User: The target is the host attachment protein from unclassified Candidatus Peregrinibacteria, possibly just one domain of it.

Target sequence: MHTFTGIWIDHEKAFVIKSNKVAEMTIEKLTSEVEPHHKGGHDDGEHQTIVNQNRHDERRHNQMKAFSREVMARLQDTDEIVIFGPGTAKHEFKNVLEENKALAGKIKGLESADDCTEAELKEFMKNYFHLPQD

Starting antibody Fv: VH: QVQLQQPGADLVRPGVSVKLSCKASGYDFDYDYANWVKQRPGQGLEWIGMILTDTGEPRLSQKFKDKATLTVDKSSSTAYMQLSSPTSEDSAVYYCARVPSKGVTYDYWGQGTLVTVSA VL: DIVLTQSPASLTVSLGQRATISCRASKSLQLLSVNFLEWYQQKPGQPPKLLIYRASRLASGIPARFSGSGSRTDFTLTINPVEADDVATYYCQQVLRQPYTFGGGTKLEIK

A model of the two together, with the target as the first chain:
């Protein structure tokens, strides 16, 4: 059975929306452990601030890669993938998926998408893949 | 090559139901919608409905609920639209079109069938 | 039903000029920052041909002189520069909510 999966993703969370045009859509929420941005320091020097930002950025990058692999594990049985979300996380996630040759060819779209409810996610999937509507 | 074949014309007597065909070739008929669009002479485009080709589940515009019936025959890769009780208002070109279910659109249209409902 | 209003109904331009066609929707066509509006070109005796999808994305094989813009309820198709091959009727279509309605069309002619 042909399966469509939508991934809404930012640095805090992802929603995995699955449909096969027959059964009701399912949504799974995954929560990221990616640390928030630092506000920046009121510390003693520019050197110290730059070093702390570089280490924080490297840690966040690795955390986002790990989160992306967790989300990717939900795509084993999918035929078509759309990725969406509000910021840069969708591009980072797409890059991780493209490392997997079996999944790279299944990516059918990359879309900007701001704040959403689960109902809005389902409506988006219905319109994006021309699924049945009420 | 992807093709949607439609008969060029069909002359129809009032009140006699007519079944229009749209034969697909050059792609996997399953996992798509077959769309039907009406265009009266010199007029705009009007969406009639669509049918999911693997389940046969139709979705019709409310305007056409009692006028059109959409079906598919998977064995022949053919979509059908039946017009019930045709009147002169039903004289039009009827297009079938394939819009893939994915977000990237390649559109494929049949050449259309000119339906003429004679007096 | 979502109503699409196109303007103008007909437009005459000279070769090399810019043509601008408007489509206004009775409801927002935007979900999650994606606008579910398509633009079609139709020449006499031919089926429609997709030009623009998702309001602003160029369809495969369509020249870059076609562009789409706008969001929510107000959308524009721009042809710049206009060439002789562009003589046609242009339709917008919303694909957000069934029935997937079309605009009334805009006929482009070249002077």
């Amino acid at each position: 059975m042909h399966t469509f999966t939508g991934i809404w993703i930012d640095h805090e969370k992802a929603f995995v929306i699955k449909s096969n045009k027959v059964a009701e859509m399912t949504i799974e929420k995954l929560t990221s452990e990616v640390e928030p941005h630092h506000k920046g320091g009121h510390d003693d020097g520019e050197h110290q601030t730059i070093v702390n930002q570089n280490r924080h950025d490297e840690r966040r990058h690795n955390q986002m890669k790990a989160f992306s692999r967790e989300v990717m594990a939900r795509l084993q049985d999918t035929d078509e993938i759309v990725i969406f979300g509000p910021g840069t996380a969708k591009h980072e996630f797409k890059n991780v998926l493209e490392e997997n040759k079996a999944l790279a060819g299944k990516i059918k779209g990359l879309e900007s998408a701001d704040d959403c409810t689960e109902a809005e996610l389902k409506e988006f999937m219905k319109n994006y893949f021309h699924l049945p509507q009420d | 090559q992807v093709q949607l074949q439609q008969p060029g014309a069909d002359l129809v007597r009032p009140g006699v139901s007519v079944k229009l065909s749209c034969k697909a070739s050059g792609y996997d008929f399953d996992y798509d919608y077959a769309n039907w669009v009406k265009q009266r002479p010199g007029q705009g485009l009007e969406w009639i409905g669509m049918i999911l080709t693997d389940t046969g589940e139709p979705r019709l515009s409310q305007k056409f609920k009692d006028k059109a019936t959409l079906t598919v025959d998977k064995s022949s890769s053919t979509a059908y639209m039946q017009l019930s009780s045709p009147t002169s208002e039903d004289s039009a070109v009827y297009y079938c079109a394939r819009v893939p279910s994915k977000g990237v659109t390649y559109d494929y249209w049949g050449q259309g069938t000119l339906v003429t409902v004679s007096a | 039903d979502i109503v699409l209003t196109q303007s103008p109904a007909s437009l005459t331009v000279s070769l090399g000029q810019r043509a601008t066609i408007s489509c206004r929707a009775s409801k927002s066509l935007q979900l999650l920052s994606v606008n579910f509006l398509e633009w079609y070109q139709q020449k006499p005796g031919q089926p429609p041909k997709l030009l623009i999808y998702r309001a602003s994305r160029l369809a495969s094989g369509i020249p870059a002189r076609f562009s789409g813009s706008g969001s929510r309820t107000d959308f524009t198709l721009t042809i710049n520069p206009v060439e002789a091959d562009d003589v046609a009727t242009y339709y917008c279509q919303q694909v957000l909510r069934q029935p997937y309605t079309f605009g009334g069309g805009t006929k482009l002619e070249i002077k």

All structures and effects discussed here are computational predictions, judged at the binding interface rather than measured.

With each chain numbered sequentially, what is the verdict on VH p.Tyr33Pro?

Model: Predicted to be neutral. In CDR-H1, tyrosine lies against target Lys21 and His130 and hydrogen-bonds to the His130 backbone, whereas proline only grazes His130. New contacts elsewhere may compensate: VH Leu52 meets target Pro132, and VL Arg97 forms a salt bridge with target Glu123. The starting design stays.

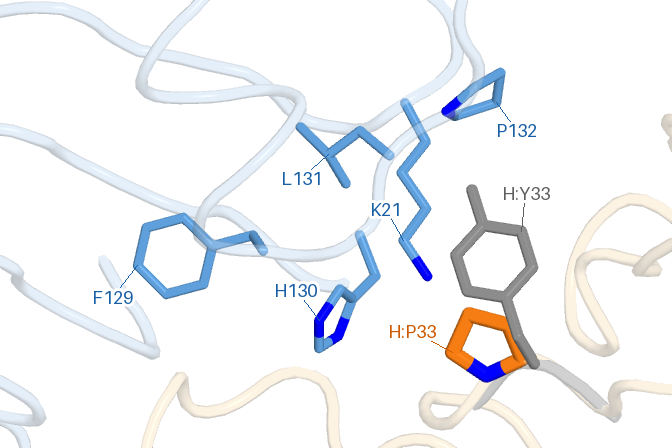
VH p.Tyr33Pro near target Lys21, His130 and Pro132, with the old side chain in gray, the new one in orange and target residues in blue. Only one of the repeated predictions is pictured each time, with dashes for its possible hydrogen bonds; the text goes by what most predictions agree on, which may be fewer bonds.

User: Is VH p.Tyr31Gln likely to gain or lose affinity?

Model: Likely neither; predicted affinity holds. This CDR-H1 tyrosine rests on target His2 and makes a backbone hydrogen bond with target Lys21. Glutamine gives up both but hydrogen-bonds to His2, apparently an even trade. Tyrosine is kept.

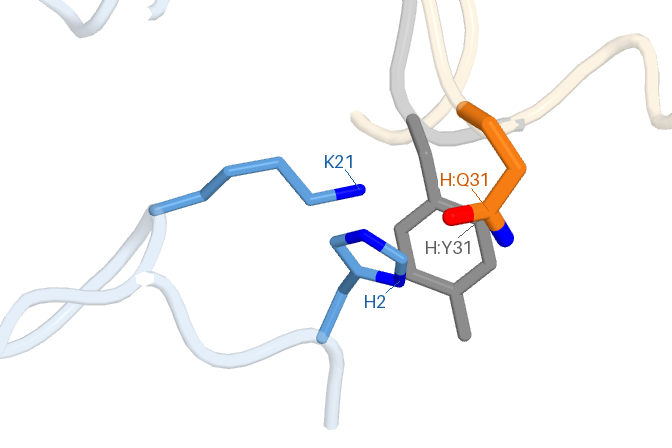
VH p.Tyr31Gln beside target His2 and Lys21.

User: Would VH p.Leu52Asp make the binder better?

Model: Probably yes, by the predictions. In CDR-H2, leucine merely leans against target Lys21, while aspartate forms a salt bridge with it. A carboxylate can pair with the lysine's positive charge as a hydrocarbon cannot, which likely explains the gain. This becomes the best design so far.

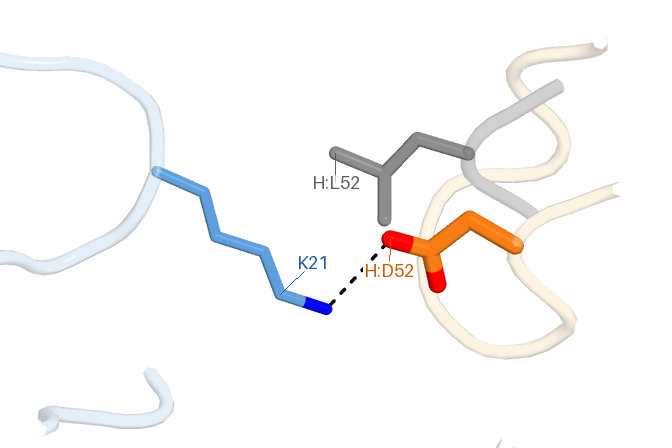
VH p.Leu52Asp with target Lys21.

User: Verdict on VH p.Asp54Glu?

Model: Predicted to be beneficial. Aspartate at this CDR-H2 position hardly reaches target His2 and Lys21. Glutamate sits against His2, hydrogen-bonds to its backbone and adds another salt bridge to Lys21. The charge is unchanged, so the extra methylene's reach seems to be what counts. The mutation is carried forward alongside VH Asp52.

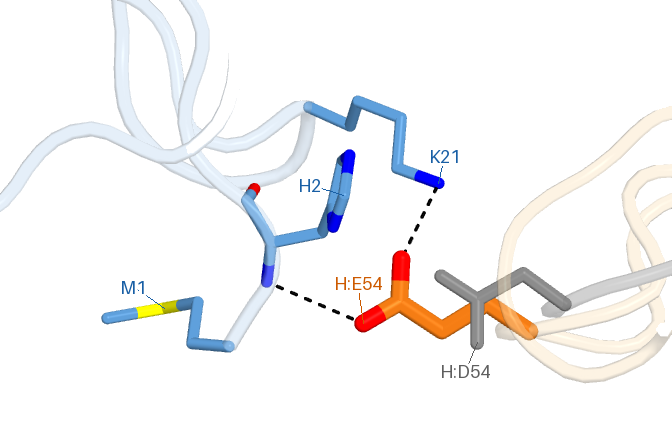
VH p.Asp54Glu near target Met1, His2 and Lys21.

User: Assess whether VH p.Asp52Gln is likely to gain or lose affinity.

Model: It is predicted to lose a great deal. Uncharged glutamine still touches target Lys21, but without the salt bridge. VH Glu54 also loses its hold on target His2 and Lys21, and new Lys21 contacts from VH Tyr31 and Tyr33 do not make up for it. Asp52 may therefore both pair with the lysine and help position its neighbor. It stays.

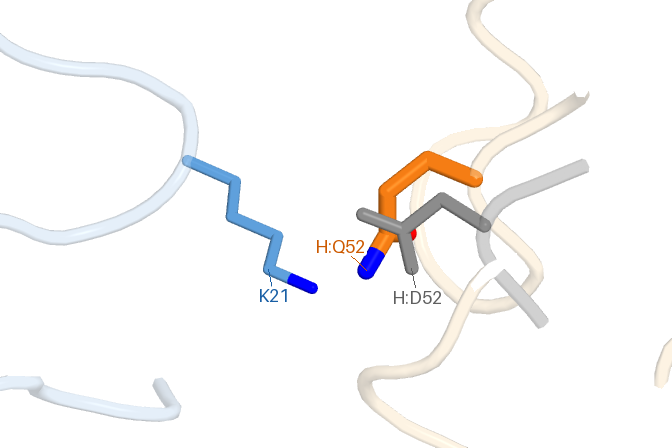
VH p.Asp52Gln next to target Lys21.

User: Would VH p.Gly103Thr improve the binder?

Model: Probably not; predicted binding looks unchanged. Glycine in CDR-H3 only brushes target Lys108, and threonine supplies a side chain that rests against it. That extra contact, with no charge pairing, seems to add little, so glycine remains.

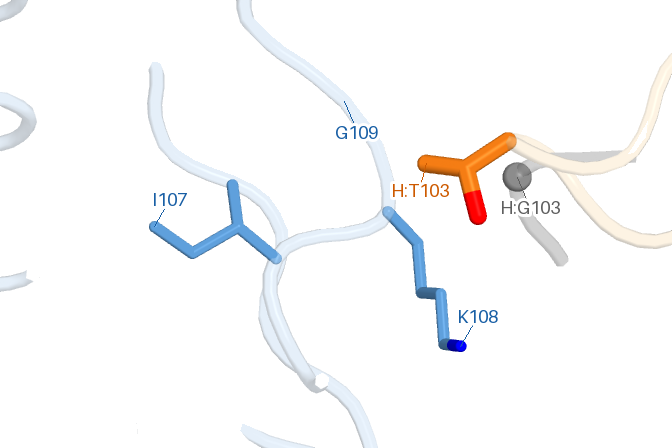
VH p.Gly103Thr near target Ile107, Lys108 and Gly109.

User: What is the verdict on VL p.Arg97Lys?

Model: Neutral in the predictions. The CDR-L3 arginine hydrogen-bonds to target Gln133, while lysine keeps the positive charge but only skims target Asn127 and Gln133. That bond, near the end of the target chain, appears dispensable. The variant is not adopted.

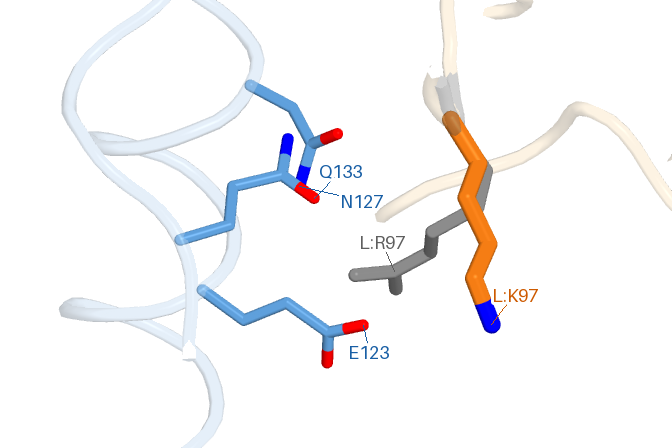
VL p.Arg97Lys with target Glu123, Asn127 and Gln133.

User: Does VL p.Leu32Ile stand to gain or lose affinity?

Model: Likely neither; computed affinity holds. From CDR-L1, both isomers nestle against target Phe84, Ala113, Cys116 and Phe124. This hydrophobic patch seems to accept either branching pattern in a nonpolar side chain of that size. Leucine is retained.

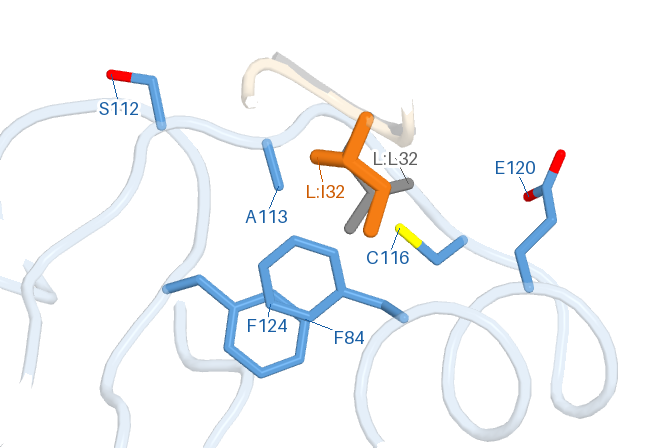
VL p.Leu32Ile among target Phe84, Ala113, Cys116 and Phe124.

User: Would VH p.Thr55Val, VH p.Val104Leu and VL p.Ser33Glu together make the binder better?

Model: Probably not; predicted binding looks worse. In CDR-L1, serine hydrogen-bonds to the backbone of target Ser112. Glutamate lies against target Ser112 and Ala113, but loses that bond and brings its negative charge close to target Asp114.

VH position 55 trades a faint touch on target Lys21 for equally faint ones on Met1 and Val22. VH Leu104 reaches target Tyr128 and His130, where valine has no lasting contact. The lost bond and charge repulsion are plausible causes, though this variant cannot separate the mutations. None is kept.

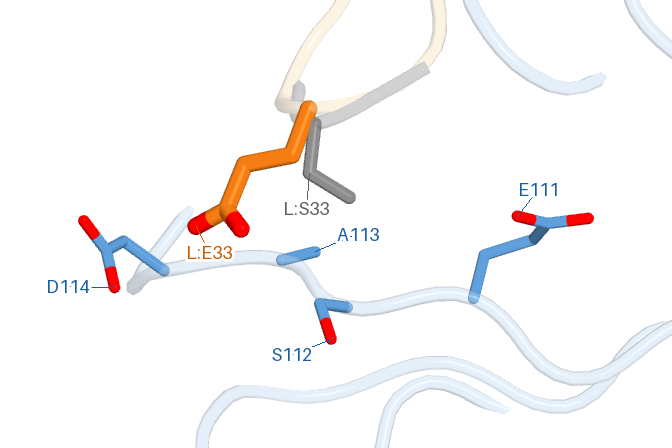
VL p.Ser33Glu near target Ser112, Ala113 and Asp114.

User: Verdict on VH p.Glu54Thr?

Model: Predicted to be detrimental. Glutamate's salt bridge to target Lys21, its packing against target His2 and its bond to the His2 backbone all disappear, and threonine finds no stable replacement. Together with the aspartate result, this suggests that the position needs length as well as negative charge. Glu54 stays.

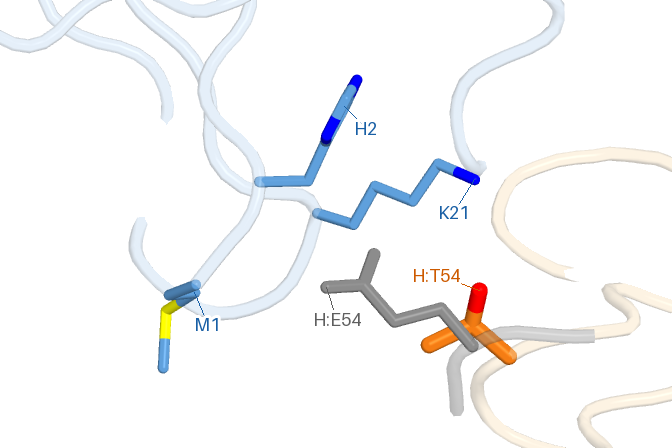
VH p.Glu54Thr with target Met1, His2 and Lys21.

User: Assess the likely change in affinity from combining VH p.Tyr33Phe, VH p.Val99Ile and VL p.Phe36Glu.

Model: A loss is predicted. VH Phe33 still lies against target His130 but lacks the hydroxyl to bond with its backbone, and VH Ile99 loses valine's contact with that histidine. In CDR-L1, Phe36 touches target Phe124, Asn127 and Tyr128, whereas glutamate keeps only Asn127.

Elsewhere, VH Glu54 lets go of target His2 and VL Val34 of target Phe124, although VL Val95 and Leu96 gain backbone hydrogen bonds with target Asn127. Since proline is tolerated at VH position 33, putting a charge against the aromatic surface is a likelier culprit than losing the hydroxyl, but no mutation is isolated. All are dropped.

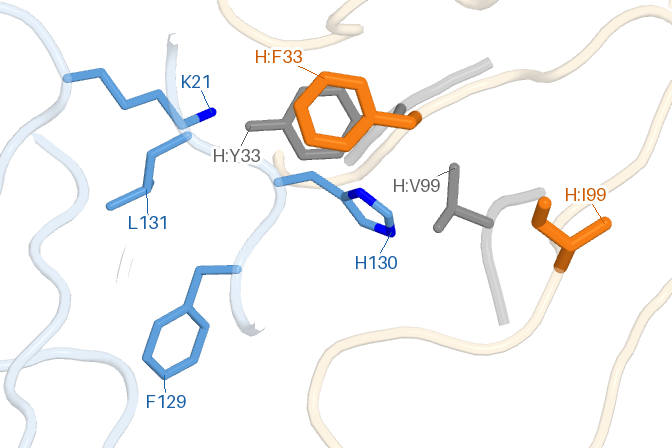
VH p.Tyr33Phe and p.Val99Ile near target Lys21, Phe129, His130 and Leu131.

User: Would VH p.Glu57Ile, VH p.Ser101Glu and VL p.Val95Thr make a better binder?

Model: Probably yes, according to the predictions. Serine in CDR-H3 only grazes target Tyr128 and His130, while glutamate forms a salt bridge with target Lys108. VH position 57 has no persistent target contact either way, and VL position 95 adds just a light touch on target Asn127 to one on His130.

The new charge pair is the most apparent explanation, but the gain belongs to the combination. All three mutations join the best design so far.

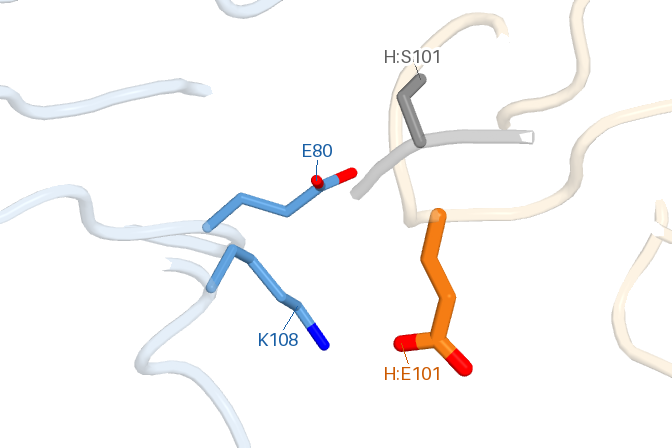
VH p.Ser101Glu near target Glu80 and Lys108, with the old binder laid onto the new pose.

User: Verdict on VH p.Thr55Val, p.Val99Ile and p.Asp107Ala together?

Model: Predicted to be strongly detrimental. Position 55 loses marginal contact with target Met1 and Val22, and CDR-H3 positions 99 and 107 have no steady hold on the target before or after. Contacts even appear elsewhere: VH Lys102 pairs with target Glu80 and meets Phe129, and VL Arg54 pairs with target Glu111. The contacts do not explain so large a loss; altered loop support is one possibility. The variant is set aside.

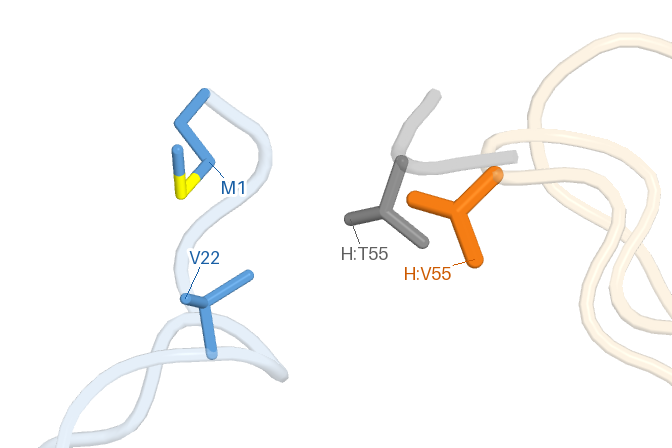
VH p.Thr55Val beside target Met1 and Val22.

User: Is a variant with VH p.Tyr31Leu, VH p.Asp52Gln and VL p.Val95Thr's position changed again, as VL p.Thr95Gln, likely to gain or lose affinity?

Model: It is expected to lose heavily. VH Leu31 gives up tyrosine's contact with target His2, VH Gln52 replaces the salt bridge to target Lys21 with simple packing, and VH Glu54 comes away from target Met1 and His2.

VL Gln95 gains a hydrogen bond to target His130, VH Tyr33 meets target Lys21, and VL Arg54 pairs with target Glu111, without rescuing the variant. VH p.Asp52Gln causes a large predicted loss alone, so it is the leading suspect. None of these is carried forward.

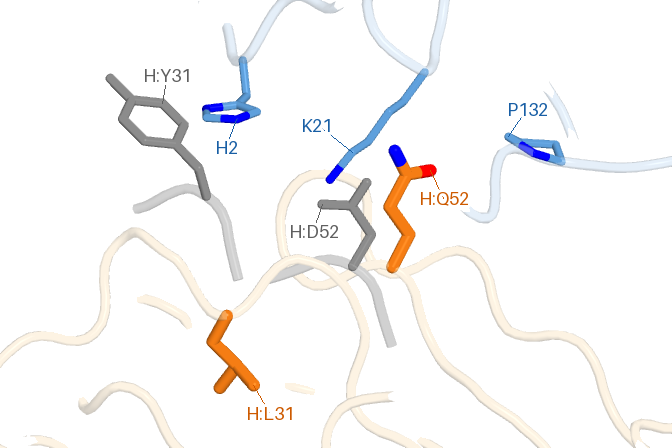
VH p.Asp52Gln and p.Tyr31Leu near target His2, Lys21 and Pro132.

User: Would VH p.Pro100Asp improve the binder?

Model: Probably not; it looks worse in the predictions. Neither residue makes lasting contact with the target, so contacts offer no explanation. Proline restricts the backbone and may help hold CDR-H3 in shape, right beside VH Glu101. It stays.

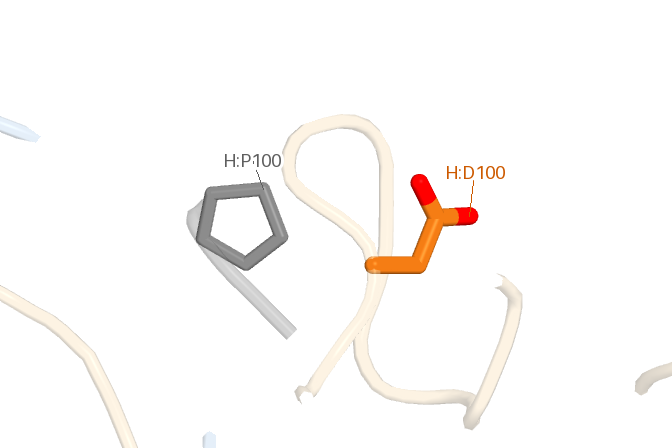
VH p.Pro100Asp, with the old binder laid onto the new pose and no target residue close enough to be drawn.

User: What is the verdict on VH p.Val104Leu alone?

Model: Predicted to be neutral. Valine in CDR-H3 has no stable target contact, and the longer leucine only brushes target Lys108. This hints that the other mutations drive the loss in the earlier combination containing it, although the background now differs. Valine is kept.

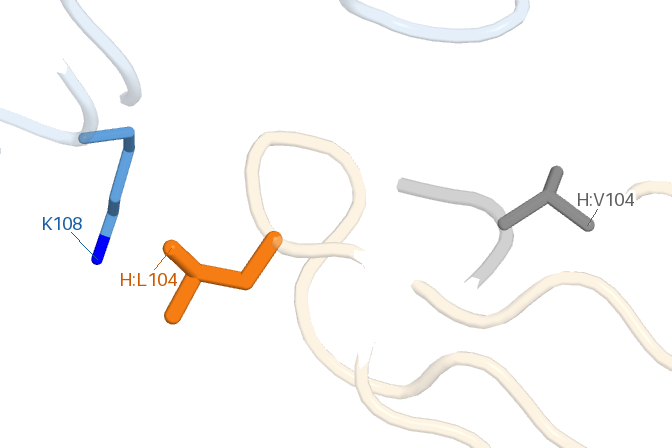
VH p.Val104Leu near target Lys108, with the old binder laid onto the new pose.

User: Assess whether VL p.Leu96Tyr is likely to gain or lose affinity.

Model: Likely neither; modelled affinity holds. Leucine in CDR-L3 rests against target Asn127. With tyrosine, that contact gives way to a backbone hydrogen bond with target Gln133, and VL Gln98 gains one too. The exchange appears even, so leucine remains.

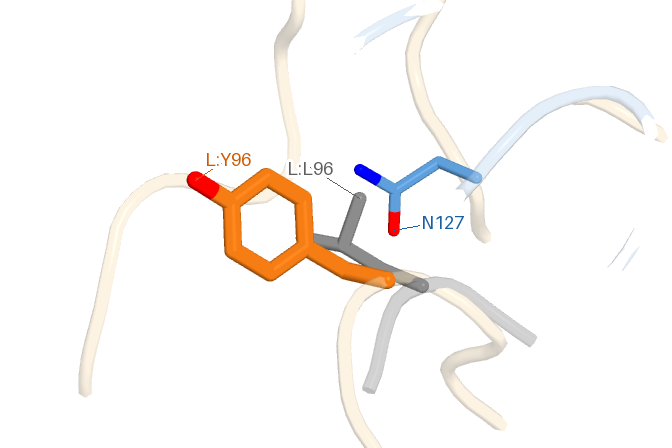
VL p.Leu96Tyr beside target Asn127.

User: Which design is best overall?

Model: The one carrying VH p.Leu52Asp, p.Asp54Glu, p.Glu57Ile and p.Ser101Glu, plus VL p.Val95Thr. It is predicted to bind far better than the start, and its interface is modelled with confidence.

Its sequence: VH: QVQLQQPGADLVRPGVSVKLSCKASGYDFDYDYANWVKQRPGQGLEWIGMIDTETGIPRLSQKFKDKATLTVDKSSSTAYMQLSSPTSEDSAVYYCARVPEKGVTYDYWGQGTLVTVSA VL: DIVLTQSPASLTVSLGQRATISCRASKSLQLLSVNFLEWYQQKPGQPPKLLIYRASRLASGIPARFSGSGSRTDFTLTINPVEADDVATYYCQQTLRQPYTFGGGTKLEIK

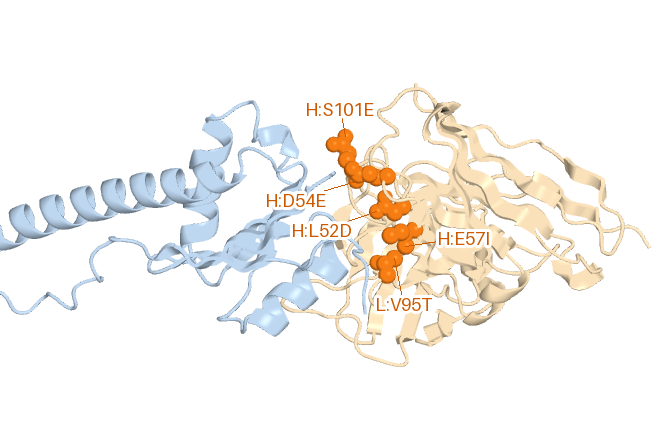
The whole final complex, with the target in pale blue, the binder in pale orange and side chains that differ from the start as orange spheres.

User: What does this target want from a binder?

Model: The predictions most clearly favor acidic side chains facing its lysines. Target Lys21 pairs with aspartate at VH 52 and glutamate at VH 54, which is long enough to engage the His2 backbone too. Glutamate at VH 101 pairs with target Lys108, though its benefit is seen only in combination.

On VL, the models favor nonpolar residues: leucine or isoleucine at 32 for the patch around target Phe84 and Phe124, flanked by Leu31 and Val34, and Phe36 against target Tyr128. VL Ser33 bonds to the backbone of target Ser112, and VL Arg57 pairs with target Glu111. VH 31, 33, 103 and 104 and VL 96 and 97 each tolerate a substitution without gaining from it.

The predictions argue against removing the charge at VH 52 or 54, or putting aspartate in place of VH Pro100. More tentatively, since the evidence comes from combinations, they disfavor acids at VL 33 and 36, and changing VH 55, 99 and 107 together, even though those residues scarcely meet the target.